The target is an SH3 domain-containing protein from Streptomyces.

Target sequence: MKFTKRISAVAATTALLAGLGGTVGATSASAAGPCDRPSVTNNSSAYGYFLGDYHLKTAPAAECGNVASVKKGAKFYVWCAVENYYGHVWVYGRLDGTNTKGWESGDNVSYESGSLKHC

Starting nanobody, numbered sequentially along the chain: EVQLLESGGGEVQPGGSLRLSCAASGFFVILYPMSWYRQAPGKQREWVSTINFNERTEYAESVKGRFTISRDNAKNTLYLQMSSLRAEDTAVYYCAKAKGYKYDDPSGVDSWGQGTLVTVKP

Predicted structure:
Amino acid sequence: MKFTKRISAVAATTALLAGLGGTVGATSASAAGPCDRPSVTNNSSAYGYFLGDYHLKTAPAAECGNVASVKKGAKFYVWCAVENYYGHVWVYGRLDGTNTKGWESGDNVSYESGSLKHC
Amino acid sequence: EVQLLESGGGEVQPGGSLRLSCAASGFFVILYPMSWYRQAPGKQREWVSTINFNERTEYAESVKGRFTISRDNAKNTLYLQMSSLRAEDTAVYYCAKAKGYKYDDPSGVDSWGQGTLVTVKP
């Protein structure tokens, strides 16, 4: 059970942590693995288009399950973004003209309009 | 197509302030580390500041406490508020979209803007 955390982030505030030591979670990726699903919220007015043929995923990583195939140029309403288990940014959204929702790498969508927020 | 367009540069007295803007298109600024770099005459382009996905900010030692990076995700725009300007801050300032974790090294930059000149005069 012993856990050691390297306090790298030190501080901007020179706070000296004397307690416990071990906190830590693991990072924000306190999800147990790459395919744990973050909470999502439709809090954006953004949309874009897929830059190629991809799959929407069940969770924010390429190794996770598929929800649907998408084609280059299809419109995607982007609801929110997260940093995934690996530190990469993924977005959750809905395919235009459908109720199909899923995750996609942020690198795979071209910004067209609107604003995007964190999930 | 990715485009980055800087504005807000100009001449300013030592101790003065200036706010640079970088309007981005073709991608969402929230999805990438976004950085400012600068290049003084005769010198290599150097990293100034970065804002990450989770709003964490980092600064080169030479500008800490004087410069503030921020972004407005609704306008898809990156900013650099510069204050307490000094002669050594004179440079062309570049907005940069980073590929990933090497955001403080030019080799990690995916796209550059055209630059905006900041001149600090006596």
């Amino acid at each position: 059970m012993k856990f050691t955390k390297r306090i790298s982030a030190v501080a901007a505030t020179t706070a000296l942590l004397a307690g416990l030591g071990g906190t830590v979670g693991a990072t924000s990726a306190s999800a147990a693995g790459p395919c744990d699903r973050p909470s999502v919220t439709n809090n954006s007015s953004a949309y874009g288009y897929f830059l190629g043929d991809y799959h929407l995923k069940t969770a924010p990583a390429a190794e996770c399950g598929n929800v649907a195939s998408v084609k280059k140029g299809a419109k995607f309403y982007v609801w929110c973004a997260v940093e995934n288990y690996y530190g990469h940014v993924w977005v959750y959204g809905r395919l235009d003209g459908t109720n199909t929702k899923g995750w996609e790498s942020g690198d795979n969508v071209s910004y067209e309009s609107g604003s995007l927020k964190h999930c | 197509e990715v485009q980055l367009l800087e504005s807000g540069g100009g001449e300013v007295q030592p101790g003065g302030s200036l706010r640079l803007s970088c309007a981005a298109s073709g991608f969402f600024v929230i999805l990438y580390p976004m950085s400012w770099y600068r290049q003084a005459p005769g010198k290599q382009r150097e990293w100034v500041s970065t804002i990450n996905f989770n709003e964490r900010t980092e600064y080169a030692e030479s500008v800490k406490g004087r410069f503030t990076i921020s972004r407005d995700n609704a306008k898809n725009t990156l900013y650099l508020q510069m204050s307490s300007l000094r002669a050594e801050d004179t440079a062309v300032y570049y907005c940069a979209k980073a590929k990933g974790y090497k955001y403080d090294d030019p080799s990690g930059v995916d796209s550059w803007g055209q630059g905006t000149l900041v001149t600090v005069k006596p």

All structures and binding effects described here come from computation rather than measurement.

## Candidate 1

Mutating F to P at position 28, in the binder's CDR1 loop, produces weaker predicted binding. Proline removes an aromatic ring and constrains the backbone, but neither this candidate nor the starting design is placed reliably on the target, so contacts cannot explain the loss.

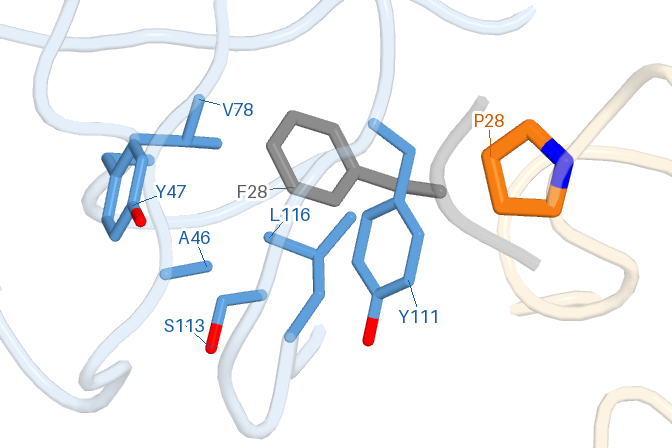
F to P at position 28, with the old side chain gray, the new one orange, and target residues including A46, Y111 and L116 blue. In every panel, a dashed line is a polar contact in that particular model; the text goes by what most predictions agree on, which may be fewer bonds.

## Candidate 2

Introducing F to S at position 53, in CDR2, decreases predicted affinity. A large hydrophobic side chain gives way to a small polar one, but the binding geometry remains too uncertain to say what is lost.

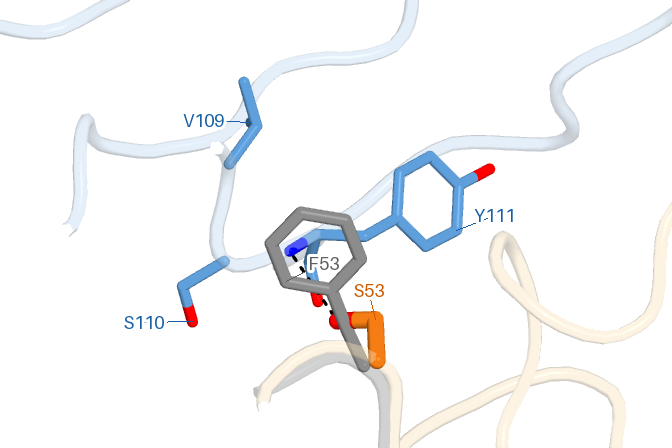
F to S at position 53, with target V109, S110 and Y111 and the old binder overlaid on the new pose.

## Candidate 3

The variant with F to Y at position 28 is predicted to lose affinity. Tyrosine keeps the ring and adds only a hydroxyl, yet without a dependable model of the complex, the cause stays open.

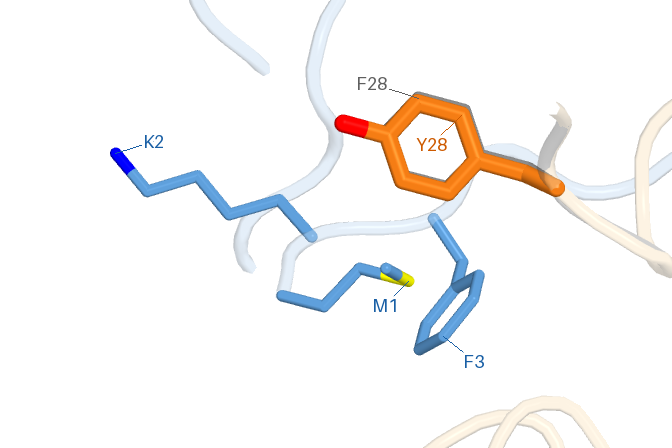
F to Y at position 28, with target M1, K2 and F3 and the old binder overlaid on the new pose.

## Candidate 4

F to M at position 28 yields weaker computed binding. Methionine is hydrophobic but flexible and lacks a ring. Again there are no trustworthy contacts to compare, and the starting nanobody remains the best design so far.

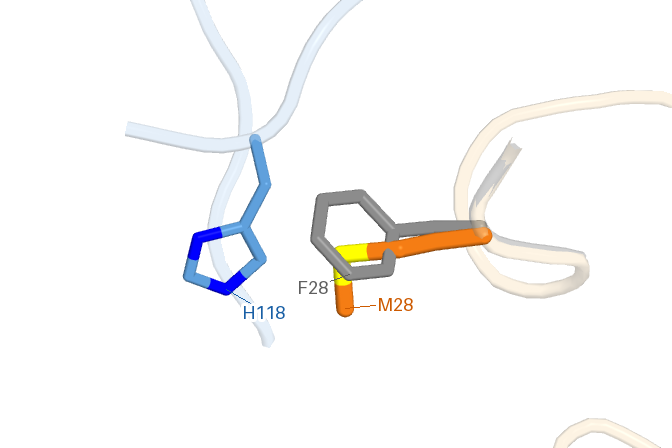
F to M at position 28, with target H118 and the old binder overlaid on the new pose.

## Candidate 5

Introducing N to S at position 54, in CDR2, greatly increases predicted affinity. The binder now has a credible placement, although S54 itself makes no consistent contact with the target. Direct contacts therefore do not explain the gain; perhaps the smaller side chain helps the loop settle. This mutation is carried forward.

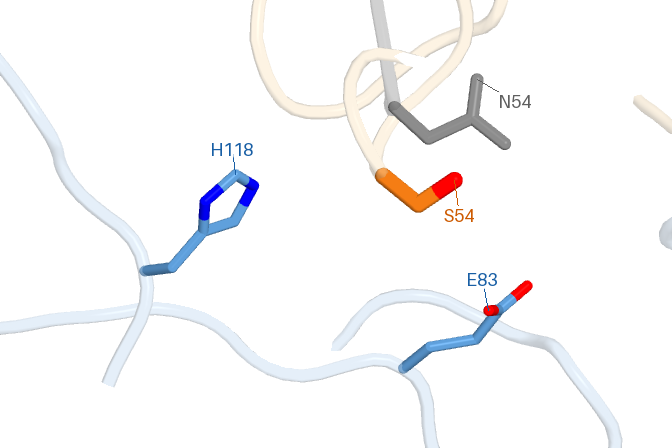
N to S at position 54, with target E83 and H118.

## Candidate 6

The variant with F to V at position 28 loses much of its predicted affinity. In the best design so far, binder F28 rests against target A46, V78, S110, Y111 and L116, a largely hydrophobic patch. With valine, the complex is no longer well defined, plausibly because the short side chain cannot span that patch.

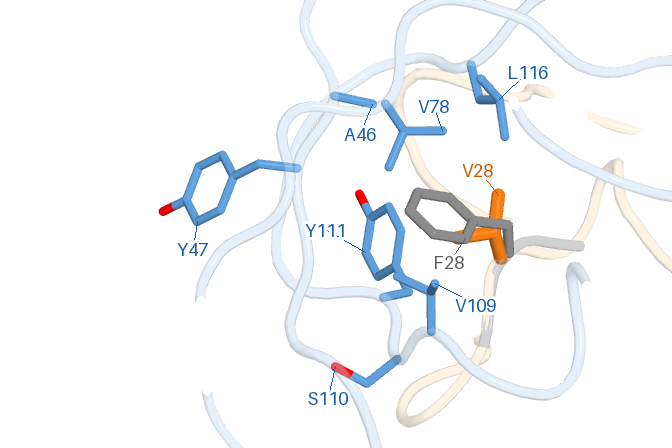
F to V at position 28, overlaid on the earlier pose, with target residues including A46, V78, Y111 and L116.

## Candidate 7

F to L at position 53 produces far weaker modelled binding. Binder F53 lies against target A81, V82, E83, V89 and H118, and its backbone hydrogen bonds to that histidine. Leucine is also hydrophobic, yet the binder's placement becomes uncertain, suggesting that the broad, flat ring matters.

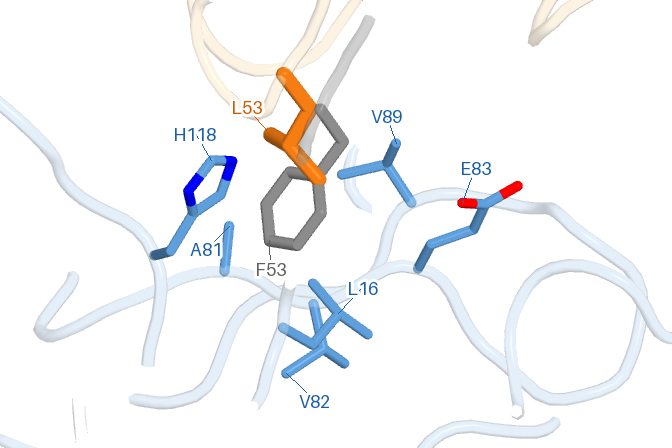
F to L at position 53, with target residues including A81, V82, V89 and H118.

## Candidate 8

Introducing F to T at position 28 sharply decreases predicted affinity. The ring that covers the patch around target Y111 and L116 is gone, and no reliable binding arrangement emerges. Threonine is about as short as valine and more polar, so it probably suits this surface poorly.

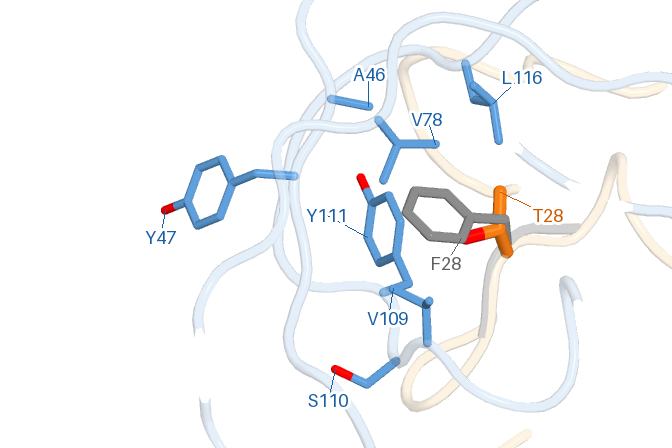
F to T at position 28, overlaid on the earlier pose, with target residues including V78, Y111 and L116.

## Candidate 9

The variant with F to I at position 27, in CDR1, is expected to lose affinity. Both side chains only graze target Y111, but neighbouring binder F28 loses its contact with target V78. The effect may be indirect, with F27 helping to position the next ring along.

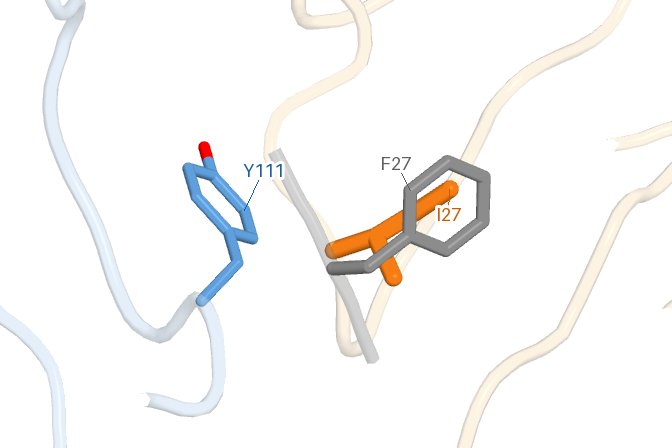
F to I at position 27, with target Y111.

## Candidate 10

E to D at position 55, in CDR2, gives tighter predicted binding. Binder E55 sits against target H118, whereas aspartate, with the same charge and one fewer methylene, only brushes it, and the binder shifts. Less contact does not itself explain the gain, though the shorter side chain may allow a better overall fit. D55 is kept alongside S54.

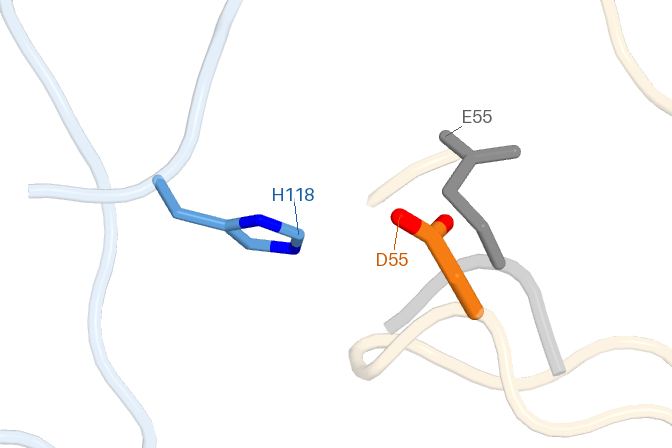
E to D at position 55, with target H118.

## Candidate 11

Introducing L to V at position 31, in CDR1, increases computed affinity. Leucine contacts target V89, V91, G106 and L116, while valine retains only V89 and G106. The binder repositions: its F28 trades target A46 and V78 for V109, and its framework residue N73 gains a hydrogen bond to the backbone of target L116. The smaller side chain seems to make room for this arrangement. V31 joins S54 and D55 in the best design so far.

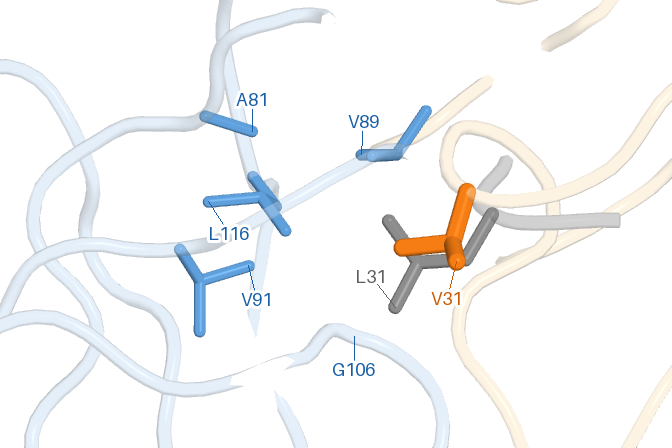
L to V at position 31, with target A81, V89, V91, G106 and L116.

## Candidate 12

The variant with S to L at position 54 keeps roughly the same predicted affinity. Serine by now lightly touches target E83 and H118. Leucine presses more fully against E83, but the binder moves and its I30 loses contact with target H118. These changes may cancel out, and S54 stays.

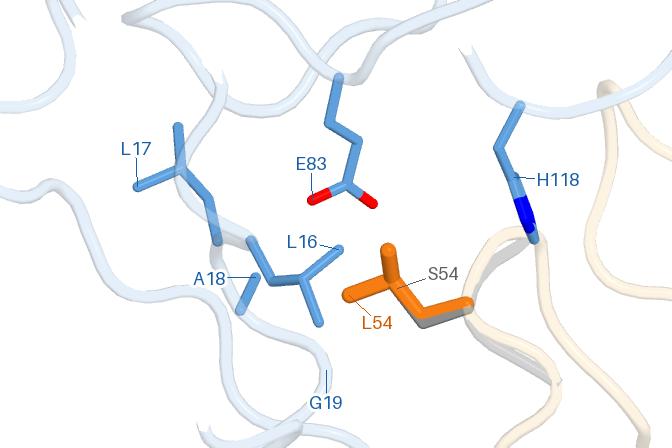
S to L at position 54, with target residues including E83 and H118 and the old binder overlaid on the new pose.

## Candidate 13

I to V at position 30, in CDR1, produces much weaker predicted binding. Isoleucine bridges target L116 and H118, but valine reaches only L116. As the binder shifts, its F28 loses target V109 and S110, and its N73 hydrogen bond disappears. New contacts from binder F28 to target A46 and binder Y101 to target G87 apparently cannot compensate. Isoleucine's extra carbon may help hold the whole interface in register.

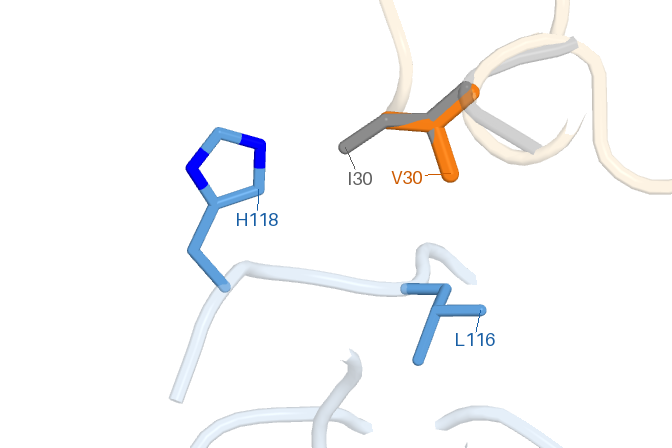
I to V at position 30, with target L116 and H118 and the old binder overlaid on the new pose.

## Candidate 14

Introducing F to W at position 28 greatly decreases modelled affinity. Tryptophan retains target S110, Y111 and L116, adds A46, Y47 and S113, and hydrogen bonds to the S110 backbone. However, contact with target V109 is lost, as is binder N73's hydrogen bond. The bulkier ring probably disturbs the fit even while touching more surface.

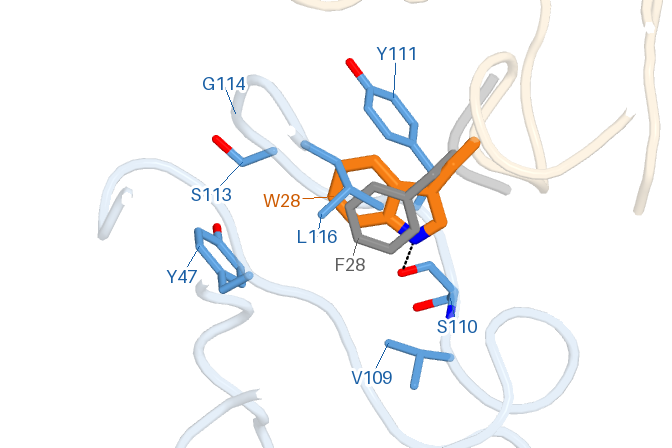
F to W at position 28, with target residues including Y47, V109, S110, Y111 and L116.

## Candidate 15

The variant with F to R at position 53 suffers a large loss of predicted affinity. Phenylalanine's contacts with target A81, V82, E83, V89 and H118 give way to an ill-defined complex. Arginine could in principle pair with target E83, but a flexible, charged chain is likely a poor substitute for a ring on this partly hydrophobic surface.

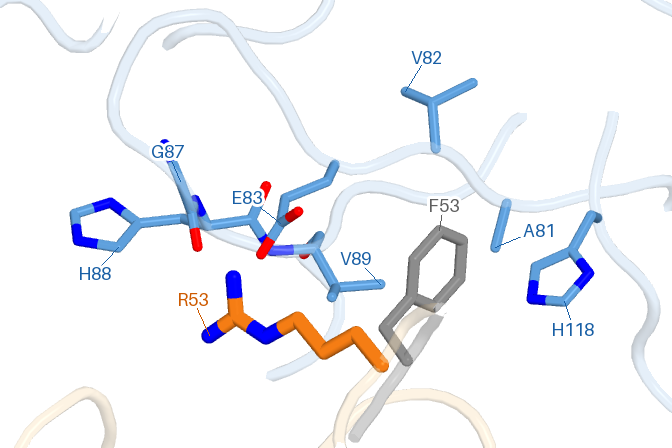
F to R at position 53, overlaid on the earlier pose, with target residues including A81, E83, V89 and H118.

## The final design and what the target wants

The best design overall is candidate 11, which is predicted to bind far better than the start and has a confidently modelled interface. It carries L to V at position 31, N to S at position 54 and E to D at position 55.

Final sequence: EVQLLESGGGEVQPGGSLRLSCAASGFFVIVYPMSWYRQAPGKQREWVSTINFSDRTEYAESVKGRFTISRDNAKNTLYLQMSSLRAEDTAVYYCAKAKGYKYDDPSGVDSWGQGTLVTVKP

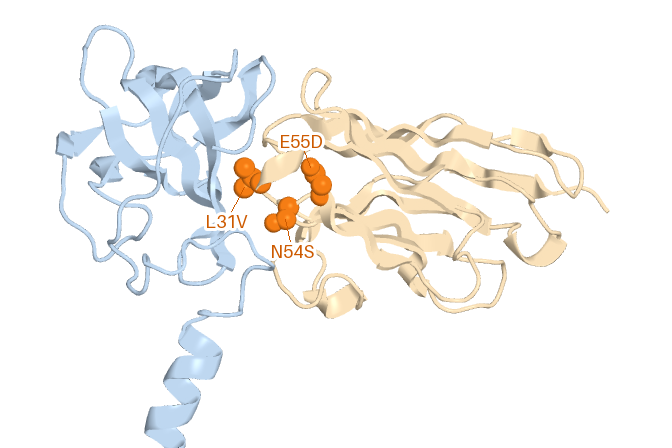
The final complex, with the target pale blue, the binder pale orange and side chains that differ from the start as orange spheres.

The predictions favor phenylalanine at binder positions 28 and 53. F28 covers target V109, S110, Y111 and L116, while F53 meets target A81 to E83, V89 and H118, with a backbone hydrogen bond to H118. Between them, position 30 favors isoleucine's reach to target L116 and H118, and position 31 a compact valine against target V89 and G106. Binder Y32 hydrogen bonds to target D107, and the framework contributes through N73's hydrogen bond to the target L116 backbone and N76's contact with target Y111, though no candidate tests these binder positions.

At the edge of the interface, the predictions prefer phenylalanine to isoleucine at binder position 27, aspartate to glutamate at 55, and serine to asparagine at 54, where leucine does about as well as serine. They argue against shortening binder I30, disrupting N73's hydrogen bond, or replacing F28 or F53, where every substitute tried lowers predicted affinity, including other aromatics at position 28.